# Minibinder design against 7-carboxy-7-deazaguanine synthase

The target is bacterial 7-carboxy-7-deazaguanine synthase, an enzyme of queuosine biosynthesis. The site lies mainly in its C-terminal portion, along a helix and the loops that follow, with a short stretch near the N-terminus alongside. The 74-residue binder meets it with an N-terminal loop and two helices.

Target sequence: MGYRVKEIVYTLQGEGANSGKAVVLCRFEGCNLNCSFCDTDYQGIDGPGGGEFSSASSLAEAVTERLQGQIDQPRVLCTGGEPLLQIDGQLTQAFHSKGFEILLETNGTIELPDGIDWVCVSPKEGREPVVKKGNELKLPFPQKNVDPGSYLSLDFERFYLQPISGIDLEENTRQAVEYCLNNPRWALSLQIHKYIGIP

Starting binder: GSRRYKFSEEQYKIIFKYLEKRAENFEKNPDDKKNLPDVENALLISFILYAKYKTPEAKEIFERFAELYEEAAQ

In silico complex, binder last:
């Protein structure tokens, strides 16, 4: 079997602490959750650069090709669906052999392999994360029956609230900002790519 | 697909208030390199506000974060 990838795109990270950094975005196909507020198409392998990759080295080569010769501080952003359904030690080693820093966006319900350089966990209602340590916790906000304060005991360096997009985005943004103003351990993460029109 | 979102006037005002508070906090210890990723995030948000609205106050807050970035990066 191999790795099933929806798309591979050279772009900017639009969210969280790495906003504005150039990345090769690698979106893995499939997810283990059915979140009603998910705004990303991760189904299928039909996006730019997408496909089935028979080995870790073949995927790492495809990701490298998207750099088009830009080799200074290469970063791969592993996102999806849920990348931890597929990412393993062979893949992290293959990315590192190409010089990549590996940034991960995960719902946190599956244990990490070795070799992830930046861990961003985005918890979802009803699913307590098994990943309890990382670089940032980026909470889609608001979620029914979720108190953001309940995550502060986890071992994360940074805590972000990210307004859930869609029909309620304006109200969600207002609520997220008010929460951050009243709870300064939390910072605001906007999905900047949606405001400037990039993938 | 990607859609270009707009900030309402109310969103502008509340995000601007948030950025002011973040800048005040970073200015307490402006050369702390541990803040650099958070300063970069706020800088980018402030740039988007300025690019969309071009107000004098949005320009000023963007420049505050640009200075904070330089101090933290040194």
């Amino acid at each position: 079997m191999g790795y099933r990838v929806k798309e591979i795109v050279y772009t900017l990270q639009g969210e969280g602490a790495n906003s504005g950094k150039a990345v090769v975005l690698c979106r893995f196909e499939g997810c283990n959750l059915n979140c009603s507020f998910c705004d990303t198409d991760y189904q299928g392998i039909d996006g730019p650069g997408g496909g089935e990759f028979s080995s870790a080295s073949s995927l790492a080569e495809a990701v490298t090709e998207r750099l088009q010769g830009q080799i200074d501080q290469p970063r791969v952003l592993c996102t999806g669906g849920e990348p931890l359904l597929q990412i393993d030690g062979q893949l992290t080693q293959a990315f590192h052999s190409k010089g990549f820093e590996i940034l991960l966006e995960t719902n946190g319900t599956i244990e990490l392999p070795d070799g992830i350089d930046w861990v961003c966990v985005s918890p979802k209602e009803g699913r307590e994360p098994v990943v309890k340590k990382g670089n940032e916790l980026k909470l889609p906000f608001p979620q029914k029956n979720v108190d953001p304060g309940s995550y502060l005991s986890l071992d994360f360096e940074r805590f972000y609230l990210q307004p859930i997009s869609g029909i309620d985005l304006e109200e969600n943004t207002r609520q997220a900002v008010e929460y951050c103003l009243n709870n300064p351990r939390w910072a605001l993460s906007l999905q900047i790519h949606k405001y400037i029109g990039i993938p | 697909g990607s859609r270009r979102y707009k900030f309402s006037e109310e969103q502008y005002k509340i995000i601007f208030k948030y950025l002011e508070k973040r800048a005040e906090n970073f200015e307490k210890n402006p050369d702390d390199k541990k803040n650099l990723p958070d300063v970069e995030n706020a800088l980018l948000i402030s740039f988007i506000l300025y690019a969309k609205y071009k107000t004098p106050e949005a320009k000023e807050i963007f420049e505050r974060f640009a200075e904070l970035y330089e101090e933290a990066a040194q």

All structures and outcomes here come from computational prediction and may not reflect real binding. Each candidate makes one or more swaps in the current lead, the best design so far, and is compared with it.

## Helix 1 and the target's C-terminal loop

The first candidate is Y18F. In helix 1, the binder's Y18 rests against target C180, A187 and L188 and hydrogen-bonds to the L188 backbone. The predicted binding verdict is unfavorable, and no reliable pose emerges. Phenylalanine keeps the ring but lacks the hydroxyl, so that hydrogen bond probably helps fix the binder in place.

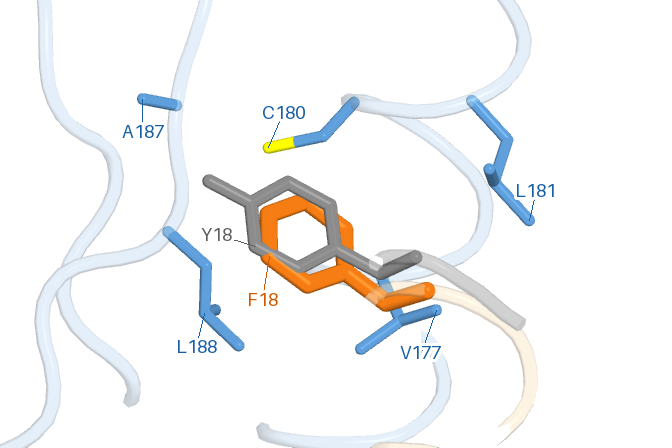
Y18F beside target C180, A187 and L188, with the old side chain gray, the new one orange and target residues blue. Throughout, dashed lines are the polar contacts of just the one model drawn; a bond that most other predictions lack is treated as absent in the text.

Next, Y18I replaces the same tyrosine, together with F7L and E40K. Binder F7 lies on target L190 and Y195, while E40 grazes target A17 and K21. Predicted affinity weakens sharply, again without a dependable pose. Isoleucine offers neither ring nor hydroxyl, making it the likeliest cause, though the other swaps may contribute.

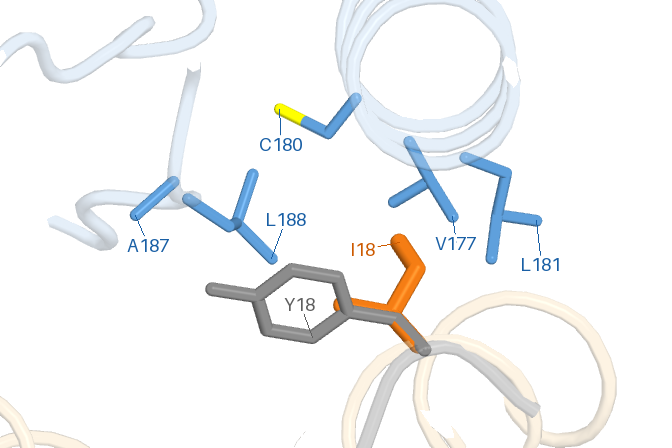
Y18I, laid onto the earlier design's pose, near target V177, C180 and L188.

## The flanks of the two helices

I15L and L44I exchange similar hydrophobic side chains. Binder I15 lightly touches target T173, V177, L188 and L190, and L44 sits against target S19 and I192. The pair is expected to leave affinity about intact. The new I44 keeps both partners and L15 remains marginal, suggesting that either shape fits at these positions.

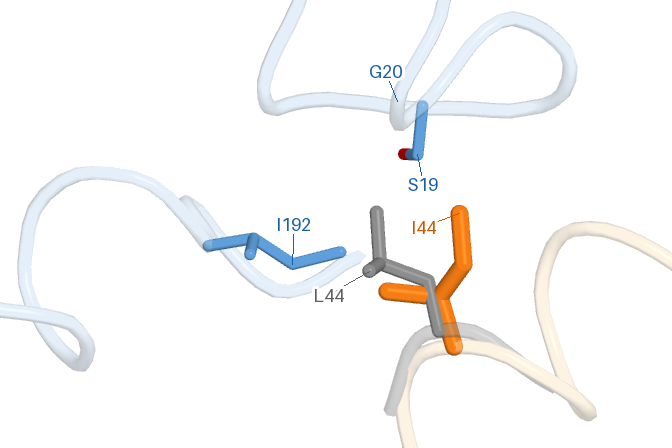
L44I with target S19, G20 and I192.

I15L, at that lightly engaged position, now comes with K21S and D38T. Binder K21 leans on target L181, and D38 forms a salt bridge with target R158 and a hydrogen bond to Y160. This variant's modelled affinity is about the same as the current lead's. The shorter S21 and T38 hardly reach the target, but binder L15 meets target L190 and binder R22 bonds to the target's W186 backbone. Either the salt bridge is worth little or these gains offset its loss.

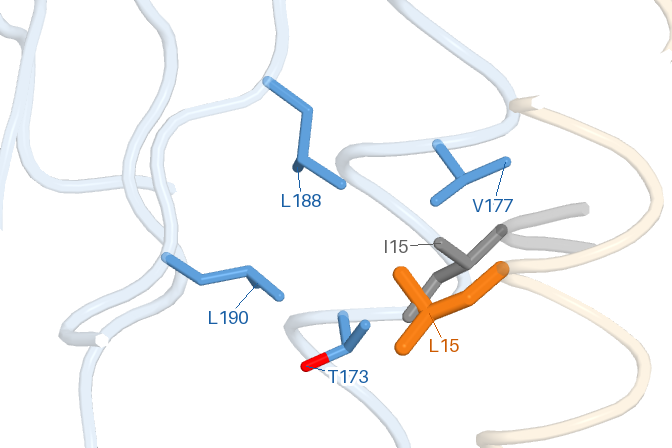
I15L among target T173, V177, L188 and L190.

R4N, K17S and E40L remove three charges. Binder R4 skims the target from K194 to G197, K17 rests on target L181, and E40 brushes target A17 and K21. The change is predicted to be roughly neutral for binding. All three replacements make only glancing contact, which fits peripheral positions where charge matters little. The starting design remains the current lead.

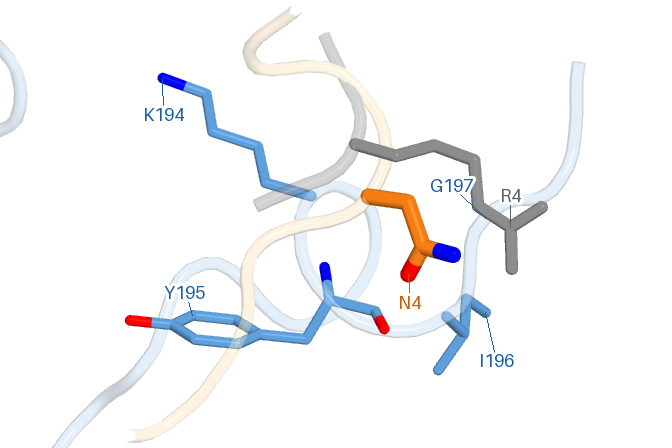
R4N beside target K194, Y195, I196 and G197.

## The N-terminal loop and helix 2

S2P and R4P put prolines in the binder's loop, and I45Y alters helix 2. Binder S2 has no stable partner, R4 skims the target's tail, and I45 contacts target L190. Together the swaps increase predicted affinity, and all three enter the current lead.

The new Y45 lies against target L190 and I192 and hydrogen-bonds to the backbone of L188 and L190, while binder N41 moves its bond from the target's L188 backbone to that of G16. Binder P4 settles on target G197, and P2 remains free. Tyrosine plausibly satisfies exposed backbone while covering hydrophobic surface, and the prolines may stiffen the loop, but their shares cannot be separated here.

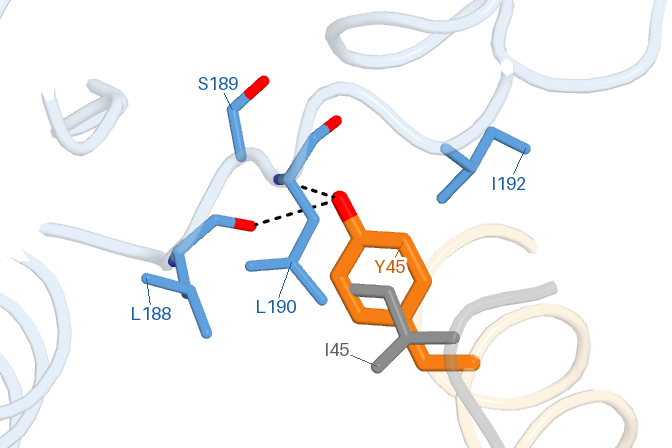
I45Y with target L188, S189, L190 and I192.

Y45M replaces that backbone-bonding tyrosine, and K21W replaces a binder lysine that rests on target L181. For this pair, the computed verdict on binding is unfavorable. Binder W21 extends to target P184 as well as L181, and M45 touches target L188 and L190 without the hydrogen bonds or the I192 contact. The added surface at position 21 apparently does not make up for those losses, and may carry its own cost.

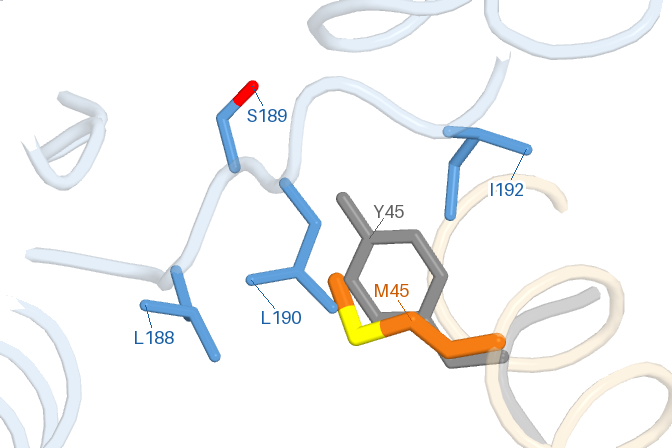
Y45M beside target L188, L190 and I192.

D38E lengthens an acidic side chain in helix 2, which in the current lead hydrogen-bonds to target Y160. The swap improves predicted affinity and is carried forward. The new E38 gives up that bond and lies against target A187. Elsewhere, binder E10 reaches target E170 and binder I14 reaches target T173. With charge unchanged, the extra reach may let the binder sit more closely.

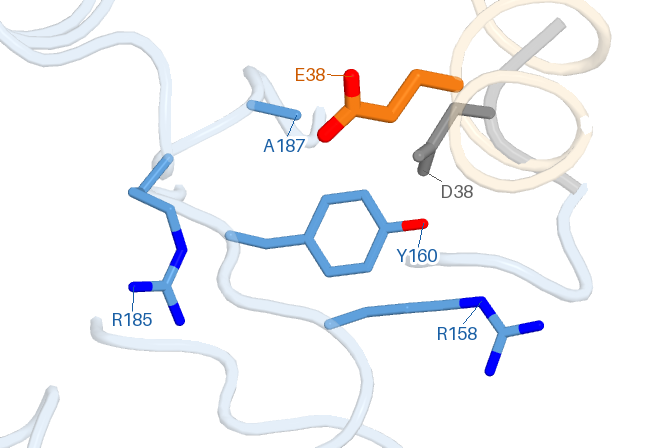
D38E near target R158, Y160 and A187.

## The rim and the face of helix 1

The next candidate combines P2R and K21L. Binder P2 just reaches target G197, and K21 rests on target L181. These swaps are expected to lower affinity. Binder L21 keeps the L181 contact, R2 only brushes target H193, I198 and P199, and binder P4 loses target I196. A looser loop could be responsible, although the contacts do not single out either swap.

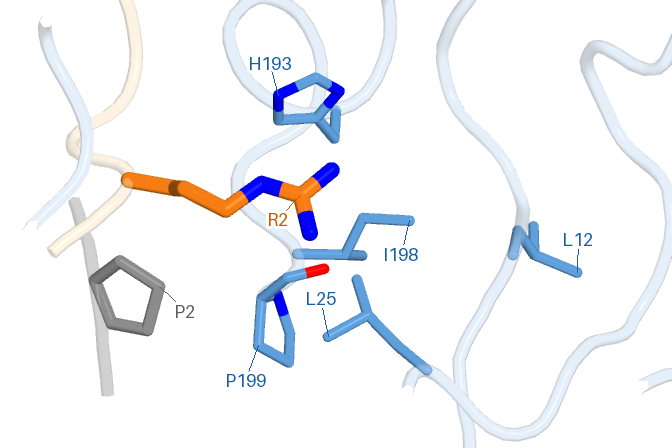
P2R near target H193, I198 and P199, with the old binder laid onto the new pose.

Y18F is paired with E38R. Binder Y18 now contacts target V177 and L188 and still bonds to the L188 backbone, while E38 lies on target A187. Modelled affinity is far lower than the current lead's, and the binder cannot be placed with confidence. Y18F was already unfavorable alone, and an arginine near the target's positively charged R158 may add repulsion.

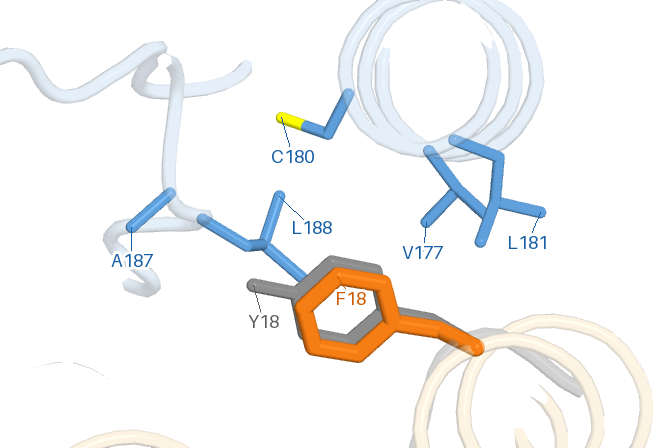
Y18F with target V177, C180, A187 and L188.

F7L, I14Y and L44F come as a set. Binder F7 touches target Y195, I14 faces T173, R174 and V177 on the target helix, and L44 meets target S19 and I192. The change is predicted to hurt binding. Binder L7 keeps Y195 and F44 adds target G20, but Y14 loses T173 and binder E38 comes off target A187. The new rings may be too bulky for the space between the proteins.

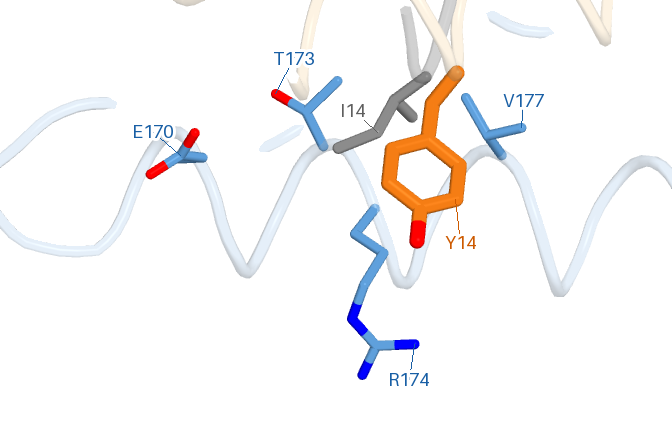
I14Y against target T173, R174 and V177.

Y5M and I14A both trim binder side chains. Y5 lies along target K194 and Y195, with a backbone-to-backbone hydrogen bond to K194, and I14 spans target T173, R174 and V177. The swaps increase computed affinity, and this candidate becomes the current lead.

The new M5 preserves those loop contacts, while A14 touches only V177. Other binder residues gain partners on the target: F7 meets L190, I15 meets T173 and Y18 meets A187. A smaller residue at position 14 may let helix 1 settle in, though neither swap is tested alone.

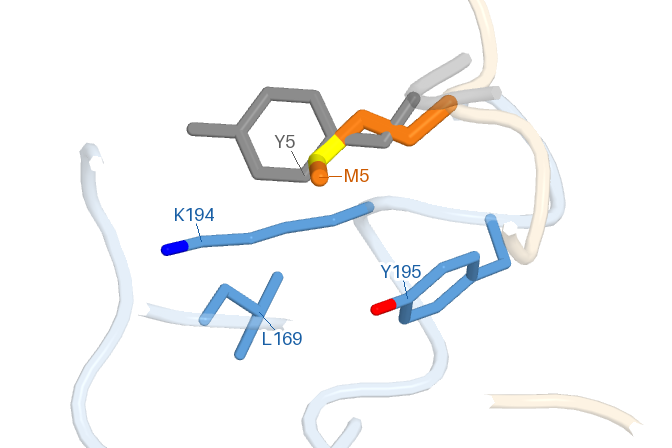
Y5M beside target L169, K194 and Y195.

P2Y, A14M and Y18D follow. Binder P2 now rests on target I198 and P199, and A14 on target V177. Binder Y18 contacts target V177, C180, A187 and L188 and bonds to the L188 backbone. The predicted verdict is strongly unfavorable, with no trustworthy pose. Aspartate brings a short, charged side chain into a largely hydrophobic patch, a likely cause given the other results at position 18, though the accompanying swaps may add to it.

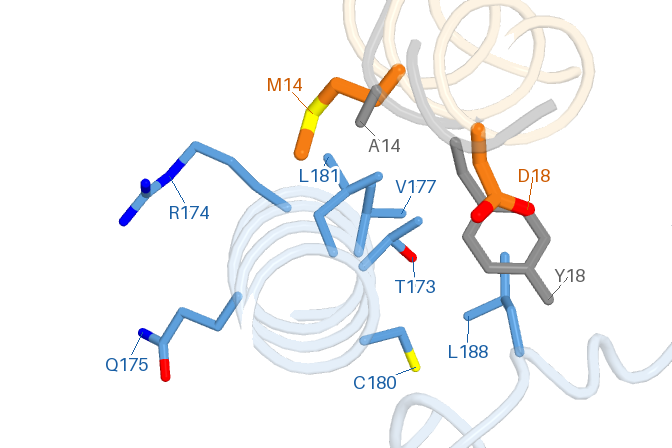
Y18D and A14M near target T173, V177, C180 and L188.

## Backbone contacts along the target's tail

Y45F removes just the hydroxyl from the binder tyrosine that covers target L190 and I192 and bonds to the L188 and L190 backbone. This weakens predicted affinity. The new F45 still covers both side chains but forms neither hydrogen bond. Because the swap stands alone, it is good evidence that the hydroxyl contributes beyond the ring's packing.

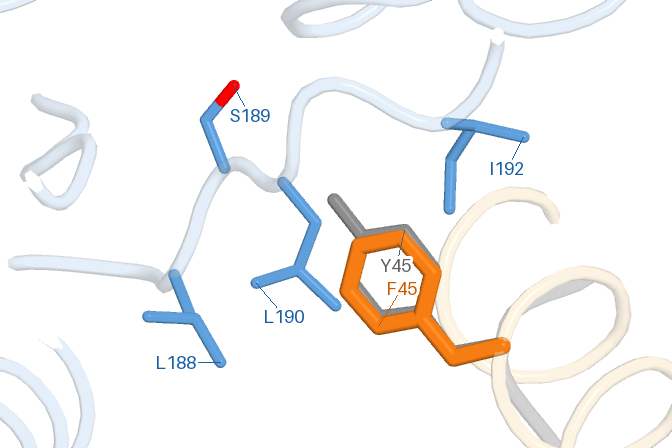
Y45F with target L188, S189, L190 and I192.

M5S and K21H alter opposite ends of the interface. Binder M5 lies on target K194 and Y195 and pairs with the K194 backbone, while K21 contacts target L181. The pair is expected to lower affinity. Binder H21 retains L181, but S5 keeps only Y195, and binder R22 loses its bond to the target's P184 backbone. Serine could in principle make the same backbone bond to K194, so a larger side chain probably helps hold the loop in position.

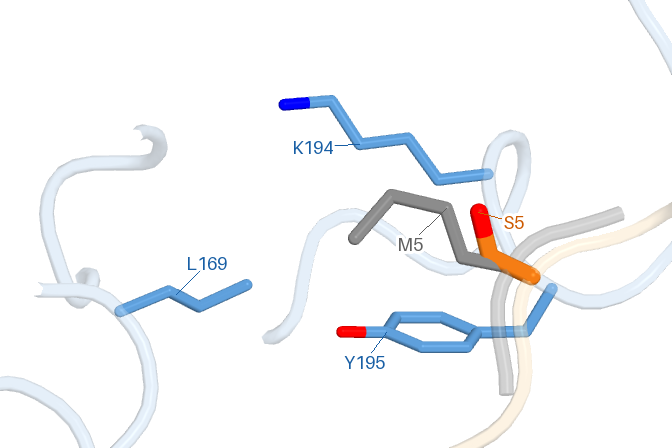
M5S near target L169, K194 and Y195.

The next swaps are R22M, L44M and Y45A. Binder R22 bonds to the backbone of target P184 and W186, L44 contacts target S19 and I192, and Y45 covers target L190 and I192 while bonding to the L188 and L190 backbone. Modelled affinity is lower than the current lead's. Binder M44 keeps its partners and adds target G20, but M22 and A45 scarcely touch the target. Losing both sets of backbone bonds likely outweighs a new salt bridge from binder E38 to target R158.

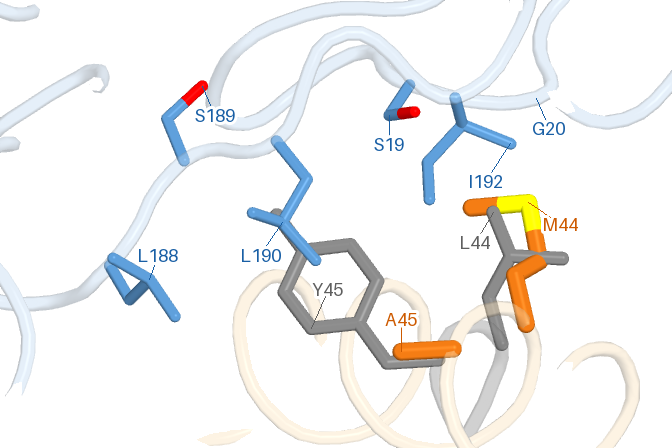
L44M and Y45A with target S19, L188, L190 and I192.

## Around the target's E170 and Y195

F7Y, A14T and L44I are modest changes. Binder F7 contacts target L190 and Y195, A14 contacts target V177, and L44 contacts target S19 and I192. The set is predicted to be about neutral for binding and is not carried forward. Binder Y7 trades L190 for target L169, T14 adds target T173, and I44 keeps both partners. These positions seem to tolerate small differences in shape.

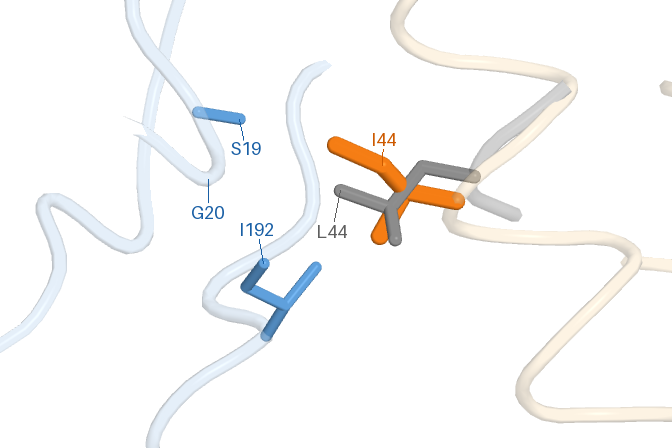
L44I beside target S19, G20 and I192.

F7L, replacing the ring on target L190 and Y195, is combined with E10T, replacing a binder glutamate that lies against target E170. The change increases predicted affinity, and both swaps are kept. Binder L7 retains only Y195, while T10 hydrogen-bonds to target E170 and contacts R174. Exchanging a like-charged neighbor for a hydrogen-bond donor is a plausible explanation, although F7L may also contribute.

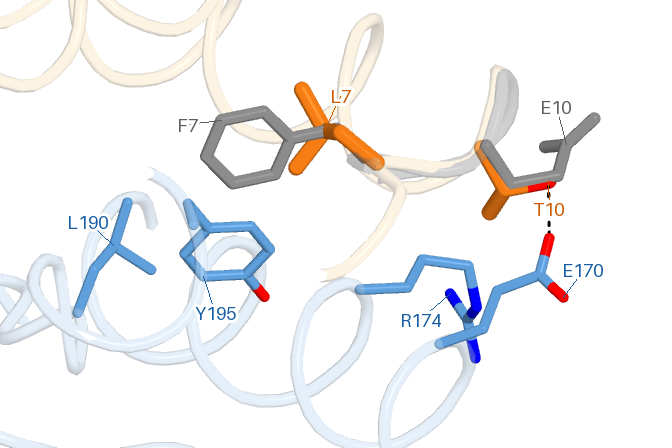
E10T and F7L with target E170, R174, L190 and Y195.

## The interface as a whole

That candidate is the best overall, carrying S2P, R4P, Y5M, F7L, E10T, I14A, D38E and I45Y. It is predicted to bind far better than the starting design, with a confidently modelled interface.

Final binder: GPRPMKLSETQYKAIFKYLEKRAENFEKNPDDKKNLPEVENALLYSFILYAKYKTPEAKEIFERFAELYEEAAQ

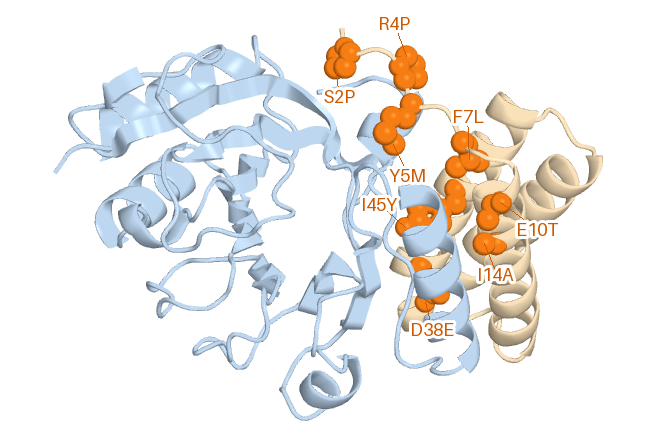
The final complex, with the target pale blue, the binder pale orange and side chains that differ from the start as orange spheres.

The predictions favor tyrosines at binder positions 18 and 45, with rings on the target's hydrophobic surface and hydroxyls reaching its backbone at L188 and, from position 45, L190. Every candidate that replaces either tyrosine fares worse, even with phenylalanine.

Around these anchors, the predictions favor glutamate at binder position 38 by target A187 and a medium-sized hydrophobic residue at 44 by target I192. With less certainty, since the swaps come in groups, they favor a small residue at 14, threonine at 10 facing target E170, and arginine at 22 for the target's P184 and W186 backbone. The binder's loop does best with prolines at 2 and 4 along the target's tail, and methionine at 5 and leucine at 7 against target Y195.

The changes to avoid most are those that remove either tyrosine hydroxyl. Bulky residues at binder positions 14 or 21, serine at 5 and a positive charge at 38 are also suspect, as they appear only in candidates predicted to bind more weakly.